# Substitutions in a Minibinder against a Pikeienuella Monooxygenase

The target is the antibiotic biosynthesis monooxygenase from Pikeienuella, or possibly one domain of it.

Target sequence: MIVITGEIEFHPEDAWPAMSAALAMMESSAAEDGCFVYRFYADILNPRRFRVYEEWRDEAALQAHFRSPHMAVFQEKLGKLRVLDRRLYRMSVDVVASLGAGAGGV

Starting minibinder: DEEERRERIREAMLMLRSALGDPDFKKLKKRIKNGEKLTPSERRLARLFYVFKRAVLAELAEALAEEGHHGHRHHGDDDEEDERWERRRRRRRQ

Predicted starting complex, target first:
Amino acid sequence: MIVITGEIEFHPEDAWPAMSAALAMMESSAAEDGCFVYRFYADILNPRRFRVYEEWRDEAALQAHFRSPHMAVFQEKLGKLRVLDRRLYRMSVDVVASLGAGAGGV
Amino acid sequence: DEEERRERIREAMLMLRSALGDPDFKKLKKRIKNGEKLTPSERRLARLFYVFKRAVLAELAEALAEEGHHGHRHHGDDDEEDERWERRRRRRRQ
Repeated sequence: MIVITGEIEFHPEDAWPAMSAALAMMESSAAEDGCFVYRFYADILNPRRFRVYEEWRDEAALQAHFRSPHMAVFQEKLGKLRVLDRRLYRMSVDVVASLGAGAGGV
Repeated sequence: DEEERRERIREAMLMLRSALGDPDFKKLKKRIKNGEKLTPSERRLARLFYVFKRAVLAELAEALAEEGHHGHRHHGDDDEEDERWERRRRRRRQ
């Protein structure tokens, strides 16, 4: 499993266009084969700063995502916006274990 | 500190303005005003706007409340500029 996560911050004049583009990207990406999670989260204290979190089955799924028409649309929209900070990380994950709520915690 | 607070206010106002020119948002506002039924996608965008607006207004309200703690006036920028000009003039005479 591949995890992509990081933060992107936009100029205040681009705050709404950035959030609107992120919503459209989430909707399109969630429908992709091999996408387990694709979400943007706005910073509570800075609504023009987002955390992206993505879970992909394998490299093939991720590469198909990069070639998707909605990725091209998203990148075109971002190209018109002023990105002030962008830090993205890719992680290979071998084991995923739920910490679940457990029926009593004892 | 005071400059940081003014920048927060300015940024909040810029963020609110960023939605005004968005064609998709303008279309959505018109449909809402006309009482038209929204698609699921349009309802999500409408909810997103209200969340966005609330976050920005909360930031603005906080910055304005902190302004009162410094005994601030309505024309602080003009007063600062005048004082800066006066300081420069005095230095040149020395």

All structures and binding effects described here are predicted by computation, and none is measured in the laboratory.

## F52Y

The first design substitutes F52Y in binder helix 3, and its predicted affinity is essentially unchanged. Tyrosine lies against target A15, W16 and M19 just as phenylalanine does. The aromatic ring probably supplies the packing, with the added hydroxyl merely tolerated. The starting design remains the incumbent.

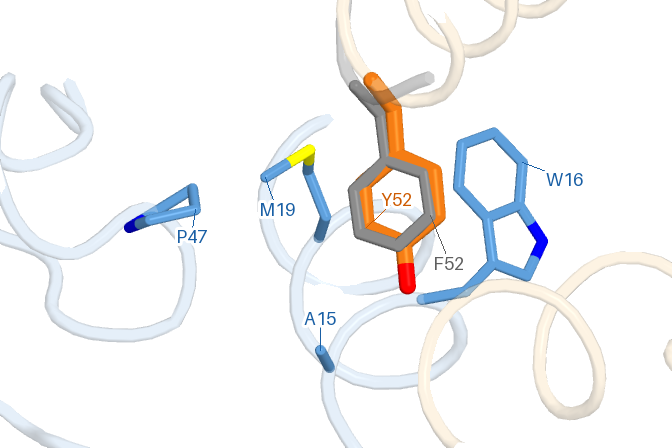
F52Y beside target A15, W16, M19 and P47, with the old side chain gray, the new one orange and target residues blue. Here and below, any dashes link polar atoms that lie close in one sampled model; only those that persist from model to model count as bonds in the text.

## F52H and E59F

Together, F52H and E59F in helix 3 come out level with the incumbent in the prediction. Histidine keeps the contacts with target A15, W16 and M19. Binder E59 only grazes target L45, whereas F59 packs against both L45 and P47.

The binder also shifts: its S18 hydrogen bond moves from the backbone of target W16 to that of E13, and its L48 reaches target S20. The substitutions may each be neutral or may offset one another, and neither is retained.

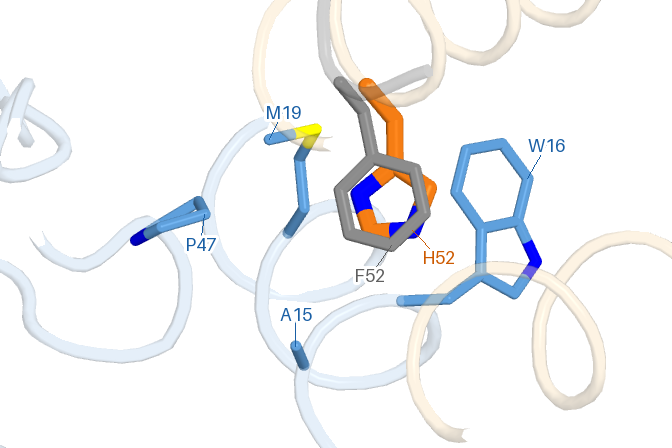
F52H with target A15, W16, M19 and P47.

## E59S

E59S alone has no appreciable predicted effect. The serine replaces a glancing contact with a hydrogen bond to the backbone of target L45. Such a bond may only replace one made to water, which would explain the lack of gain. The incumbent stands.

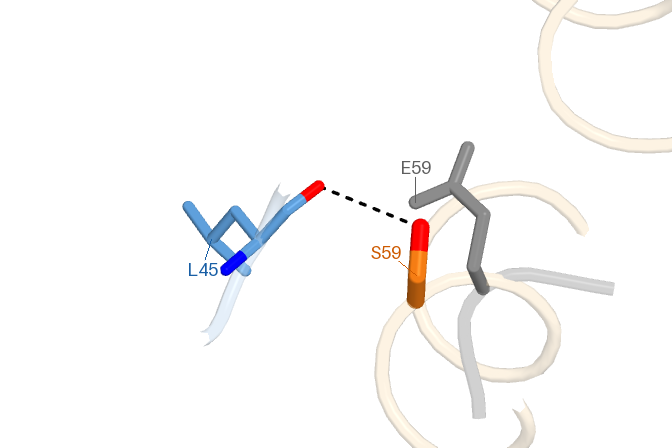
E59S next to target L45.

## E11I and R44Y

The combination of E11I in helix 1 and R44Y in helix 3 is computed to be unfavorable. In the incumbent, binder E11 rests on target P12 and forms a salt bridge with R48, while binder R44 pairs with target E27. Neither replacement is charged, so lost charge pairing is a plausible cause. The design cannot be placed reliably on the target, however, and the penalty cannot be divided between the substitutions. Both are dropped.

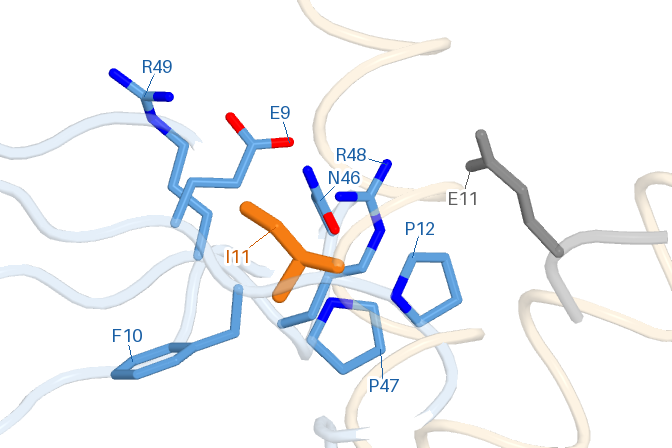
E11I, overlaid on the earlier design's pose, near target P12, P47 and R48.

## A19I and F52M

A design carrying A19I and F52M comes out behind in the prediction. Binder A19, in helix 1, ordinarily sits against target W16, and F52 covers A15, W16 and M19. Isoleucine might crowd the tryptophan, and methionine lacks a flat ring, but the binding geometry is too uncertain to confirm either explanation. The incumbent is kept.

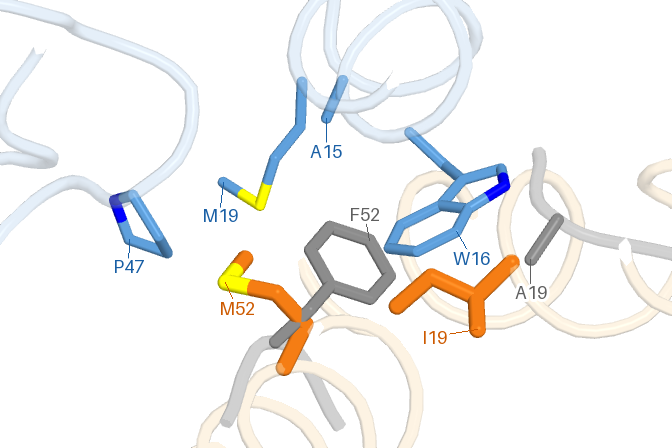
F52M, from the design that also carries A19I, with target A15, W16, M19 and P47.

## F52N

With F52N, predicted affinity is far lower, and the substitution is discarded. No dependable arrangement of the complex emerges. Asparagine is small and polar, and presumably cannot cover the nonpolar surface of target A15, W16 and M19. Histidine is also polar and is tolerated alongside E59F, which suggests that a ring matters more here than strict hydrophobicity.

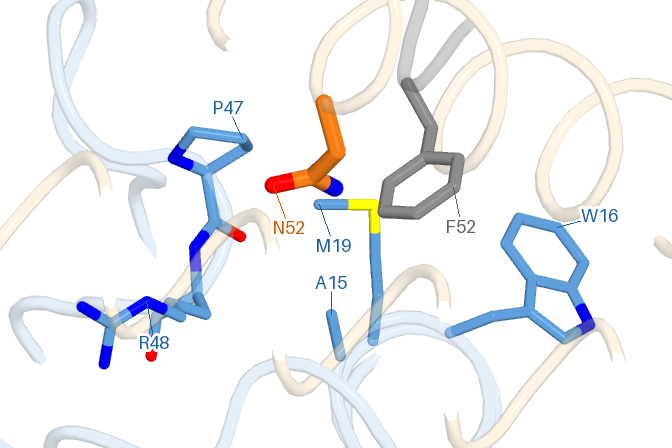
F52N, superimposed on the earlier design's pose, with target A15, W16, M19, P47 and R48.

## F25L

The predicted effect of F25L, in binder helix 2, is positive. Phenylalanine scarcely reaches target W16, whereas leucine packs against it. The smaller, branched side chain appears to fit better beside a tryptophan already surrounded by binder A19, D22, L45, L48, F49 and F52. This design becomes the incumbent.

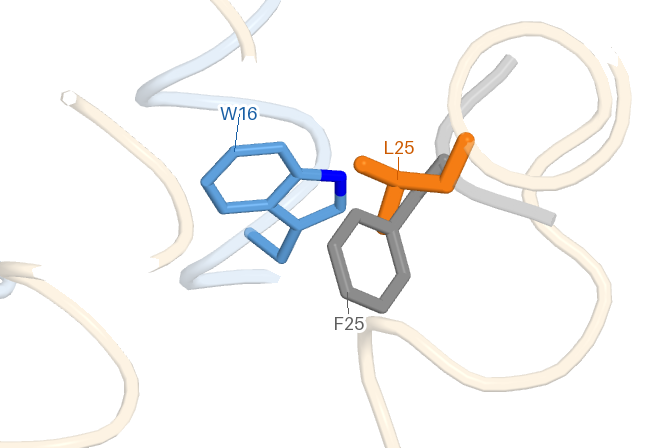
F25L beside target W16.

## F52M

Added by itself to the new incumbent, F52M is inferior by the score. Methionine still touches target W16 and M19 but loses A15. A flexible chain probably fills this site less completely than a ring, even though both are hydrophobic. F52M may therefore account for some of the earlier penalty seen with A19I, and F52 stays.

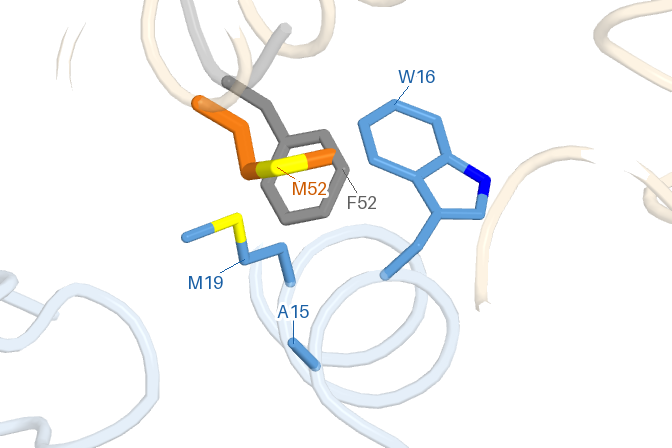
F52M with target A15, W16 and M19.

## L45W

L45W, in binder helix 3, lowers predicted affinity. Like leucine, the tryptophan packs on target W16, and it adds a hydrogen bond to S20, while binder R44 loses its packing against target E27. The bulky indole may be awkward to accommodate, although these contacts do not clearly explain the result. The substitution is not retained.

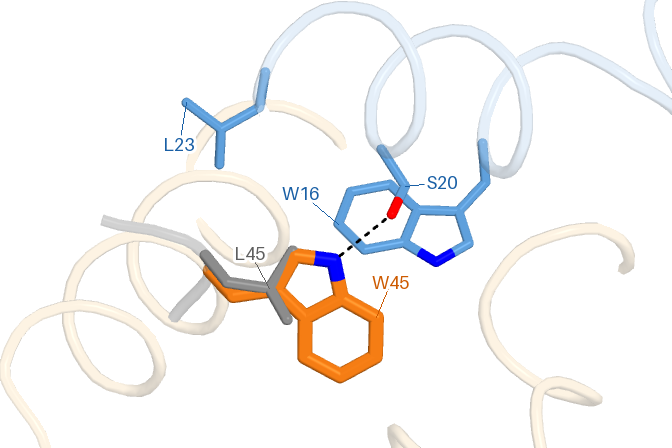
L45W with target W16, S20 and L23.

## S18G

The design with S18G in helix 1 comes out ahead in the prediction. Binder S18 packs on target E13 and hydrogen-bonds to the backbone of W16, whereas glycine only brushes E13 and P17.

The gains appear elsewhere. Binder R17 forms a salt bridge with target E13, binder E11 packs against target R48, and binder L45 reaches target S20. Removing the side chain may let the helix settle more closely, outweighing the lost bond and glycine's usual cost to helix stability. The incumbent now carries F25L and S18G.

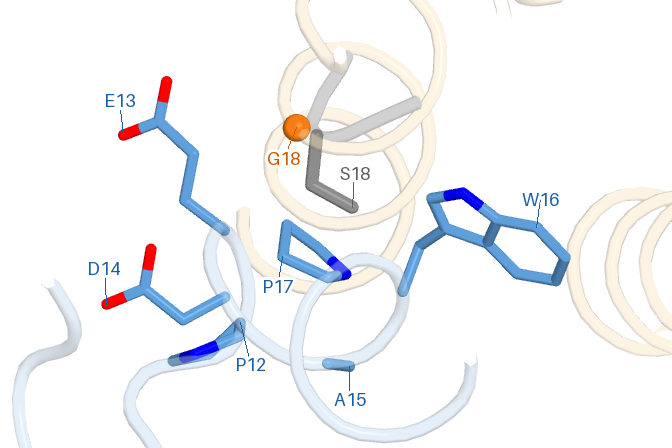
S18G near target P12, E13, W16 and P17.

## R88A

R88A, in binder helix 4, is computed to be about neutral. Neither side chain makes a persistent contact with the target. Binder S41 gains a hydrogen bond to target E27 and binder F52 loses contact with target A15, so small rearrangements of this kind need not alter the outcome. The incumbent is unchanged.

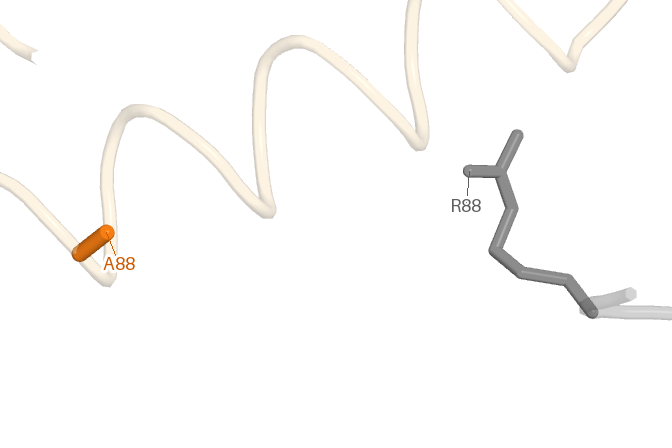
R88A, with the old binder overlaid on the new pose and no target residue close enough to draw.

## D22V

For D22V, in the loop after binder helix 1, the predicted effect is strongly negative. Aspartate both packs against target W16 and hydrogen-bonds to it, and the valine design has no well-defined placement. A valine side chain cannot make that bond, and its branching may also disturb the loop. Even beside a large hydrophobic residue, a polar partner appears valuable, and D22 is kept.

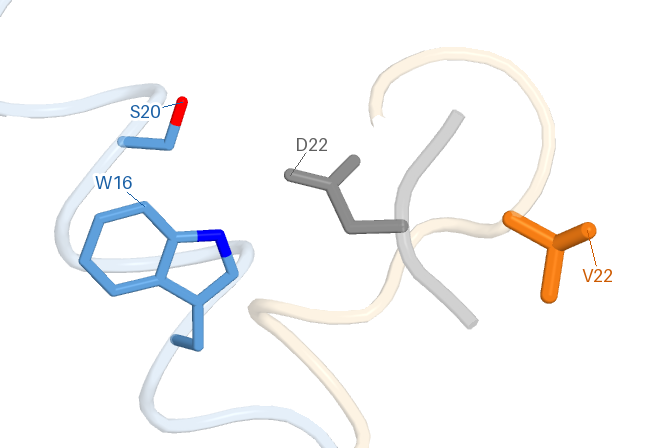
D22V, laid onto the earlier design's pose, near target W16 and S20.

## E11A and M15I

Substituting E11A and M15I in helix 1 is computed to be highly unfavorable. In the incumbent, binder E11 packs on target P12 and R48 and pairs with the latter's charge, while binder M15 lies across target P12, A15 and P47. Alanine removes the charge, and isoleucine has less reach than methionine, but the new complex is too uncertain to inspect.

Both designs that replace E11 fall behind, which hints that its salt bridge matters, although each also carries another substitution. This pair is discarded.

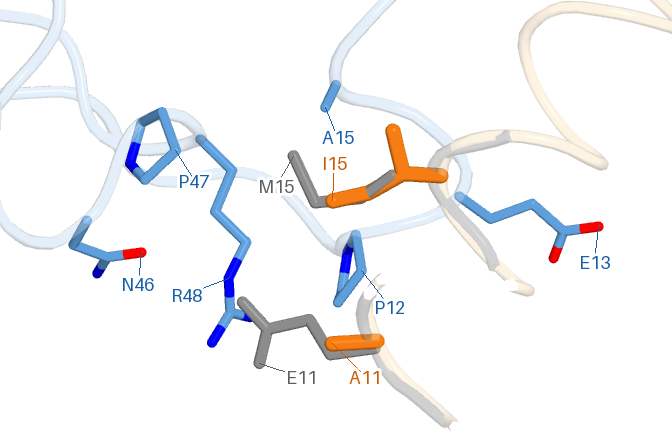
M15I, from the design that also carries E11A, near target P12, A15, P47 and R48.

## F49L

F49L in helix 3 falls behind the incumbent in the prediction. Leucine still packs on target W16, while binder M15 loses contact with target A15. The contacts say little about the cause, though phenylalanine may offer the indole a broader surface. The exchange that helps at position 25 does not transfer to this position, and F49 remains.

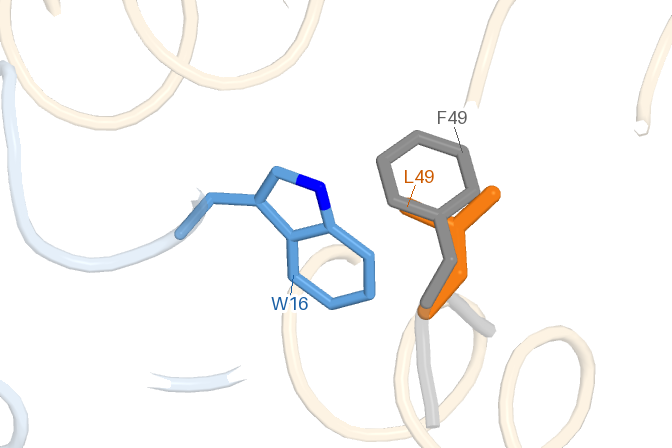
F49L beside target W16.

## R17M

Predicted affinity is lower with R17M in helix 1. The salt bridge to target E13 disappears, methionine finds no lasting contact, and binder E11 no longer packs against target R48. This supports the inference that the charge pair arising with S18G contributes to that design's advantage. R17 is retained.

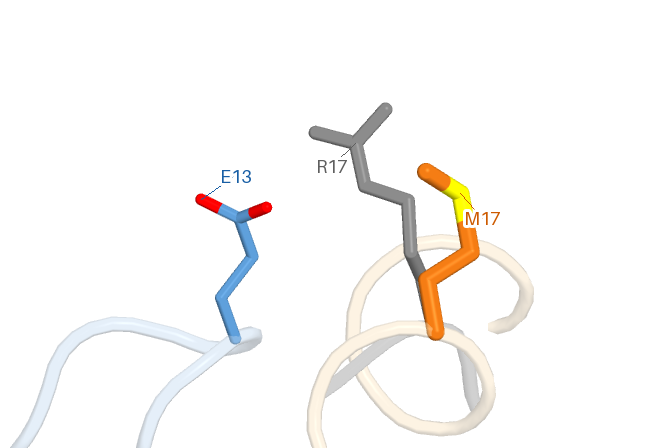
R17M next to target E13.

## L20R and L45K

The design combining L20R, in a binder loop, with L45K in helix 3 is superior by the score. Position 20 has no stable target contact before or after. Binder L45 packs on target W16, S20 and L23, and lysine keeps the packing on W16 and L23 while hydrogen-bonding to S20. Binder S41 gains a hydrogen bond to target E27, while packing is lost between binder M15 and target A15 and between binder R44 and target E27.

Lysine's slender chain and polar tip may suit this partly polar surface. Yet L45W also bonds to S20 and falls behind, so that bond alone is not sufficient. L20R could act indirectly, and neither substitution can be credited separately. Both are carried forward.

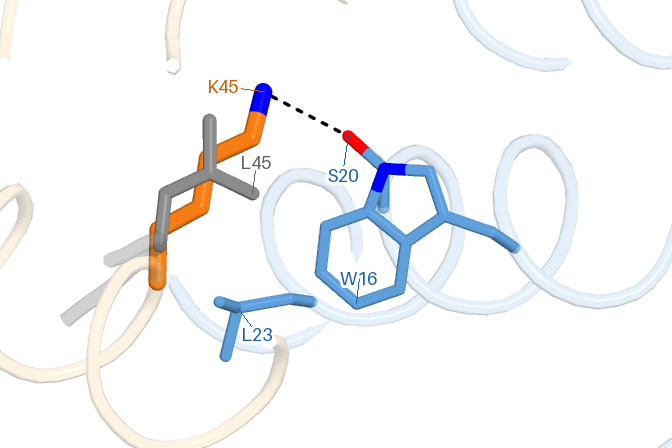
L45K with target W16, S20 and L23.

## The Resulting Design

The best design carries S18G, L20R, F25L and L45K. Its predicted affinity is far higher than that of the starting design, and its interface is modelled with confidence.

Final sequence: DEEERRERIREAMLMLRGARGDPDLKKLKKRIKNGEKLTPSERRKARLFYVFKRAVLAELAEALAEEGHHGHRHHGDDDEEDERWERRRRRRRQ

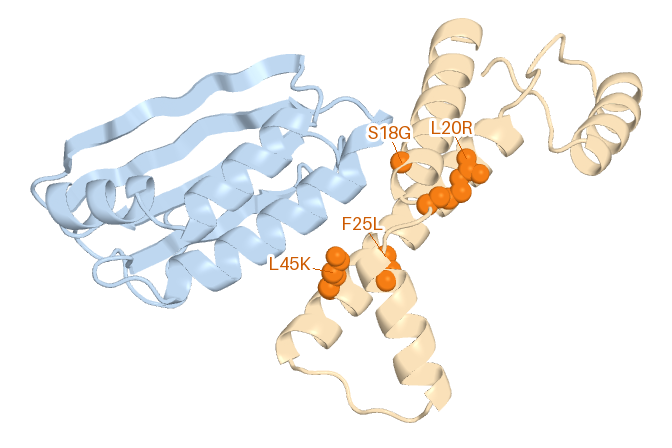
The whole final complex, with the target pale blue, the binder pale orange and side chains that differ from the start as orange spheres.

## What the Predictions Favor

The predictions favor a binder that closely surrounds target W16. On the binder, this means leucine over phenylalanine at 25, phenylalanine over leucine at 49, and a hydrogen-bonding aspartate at 22. Position 52 favors an aromatic ring across target A15, W16 and M19. Binder A19 and L48 complete the enclosure, and L14 and M15 cover target P12 and nearby residues, although their individual contributions are not isolated.

Around this core, the favored design has complementary charges: binder R17 with target E13 and, on less direct evidence, binder E11 with target R48 and binder R44 with target E27. Glycine is preferred to serine at binder position 18, and lysine at 45 is favored in combination with R20. Positions 59 and 88 tolerate the substitutions tried.

The predictions argue against removing the ring at 52, placing valine at 22 or tryptophan at 45, and neutralizing the charged pairs. An added hydrogen bond does not by itself raise predicted affinity, and close fit appears to matter more than side-chain size.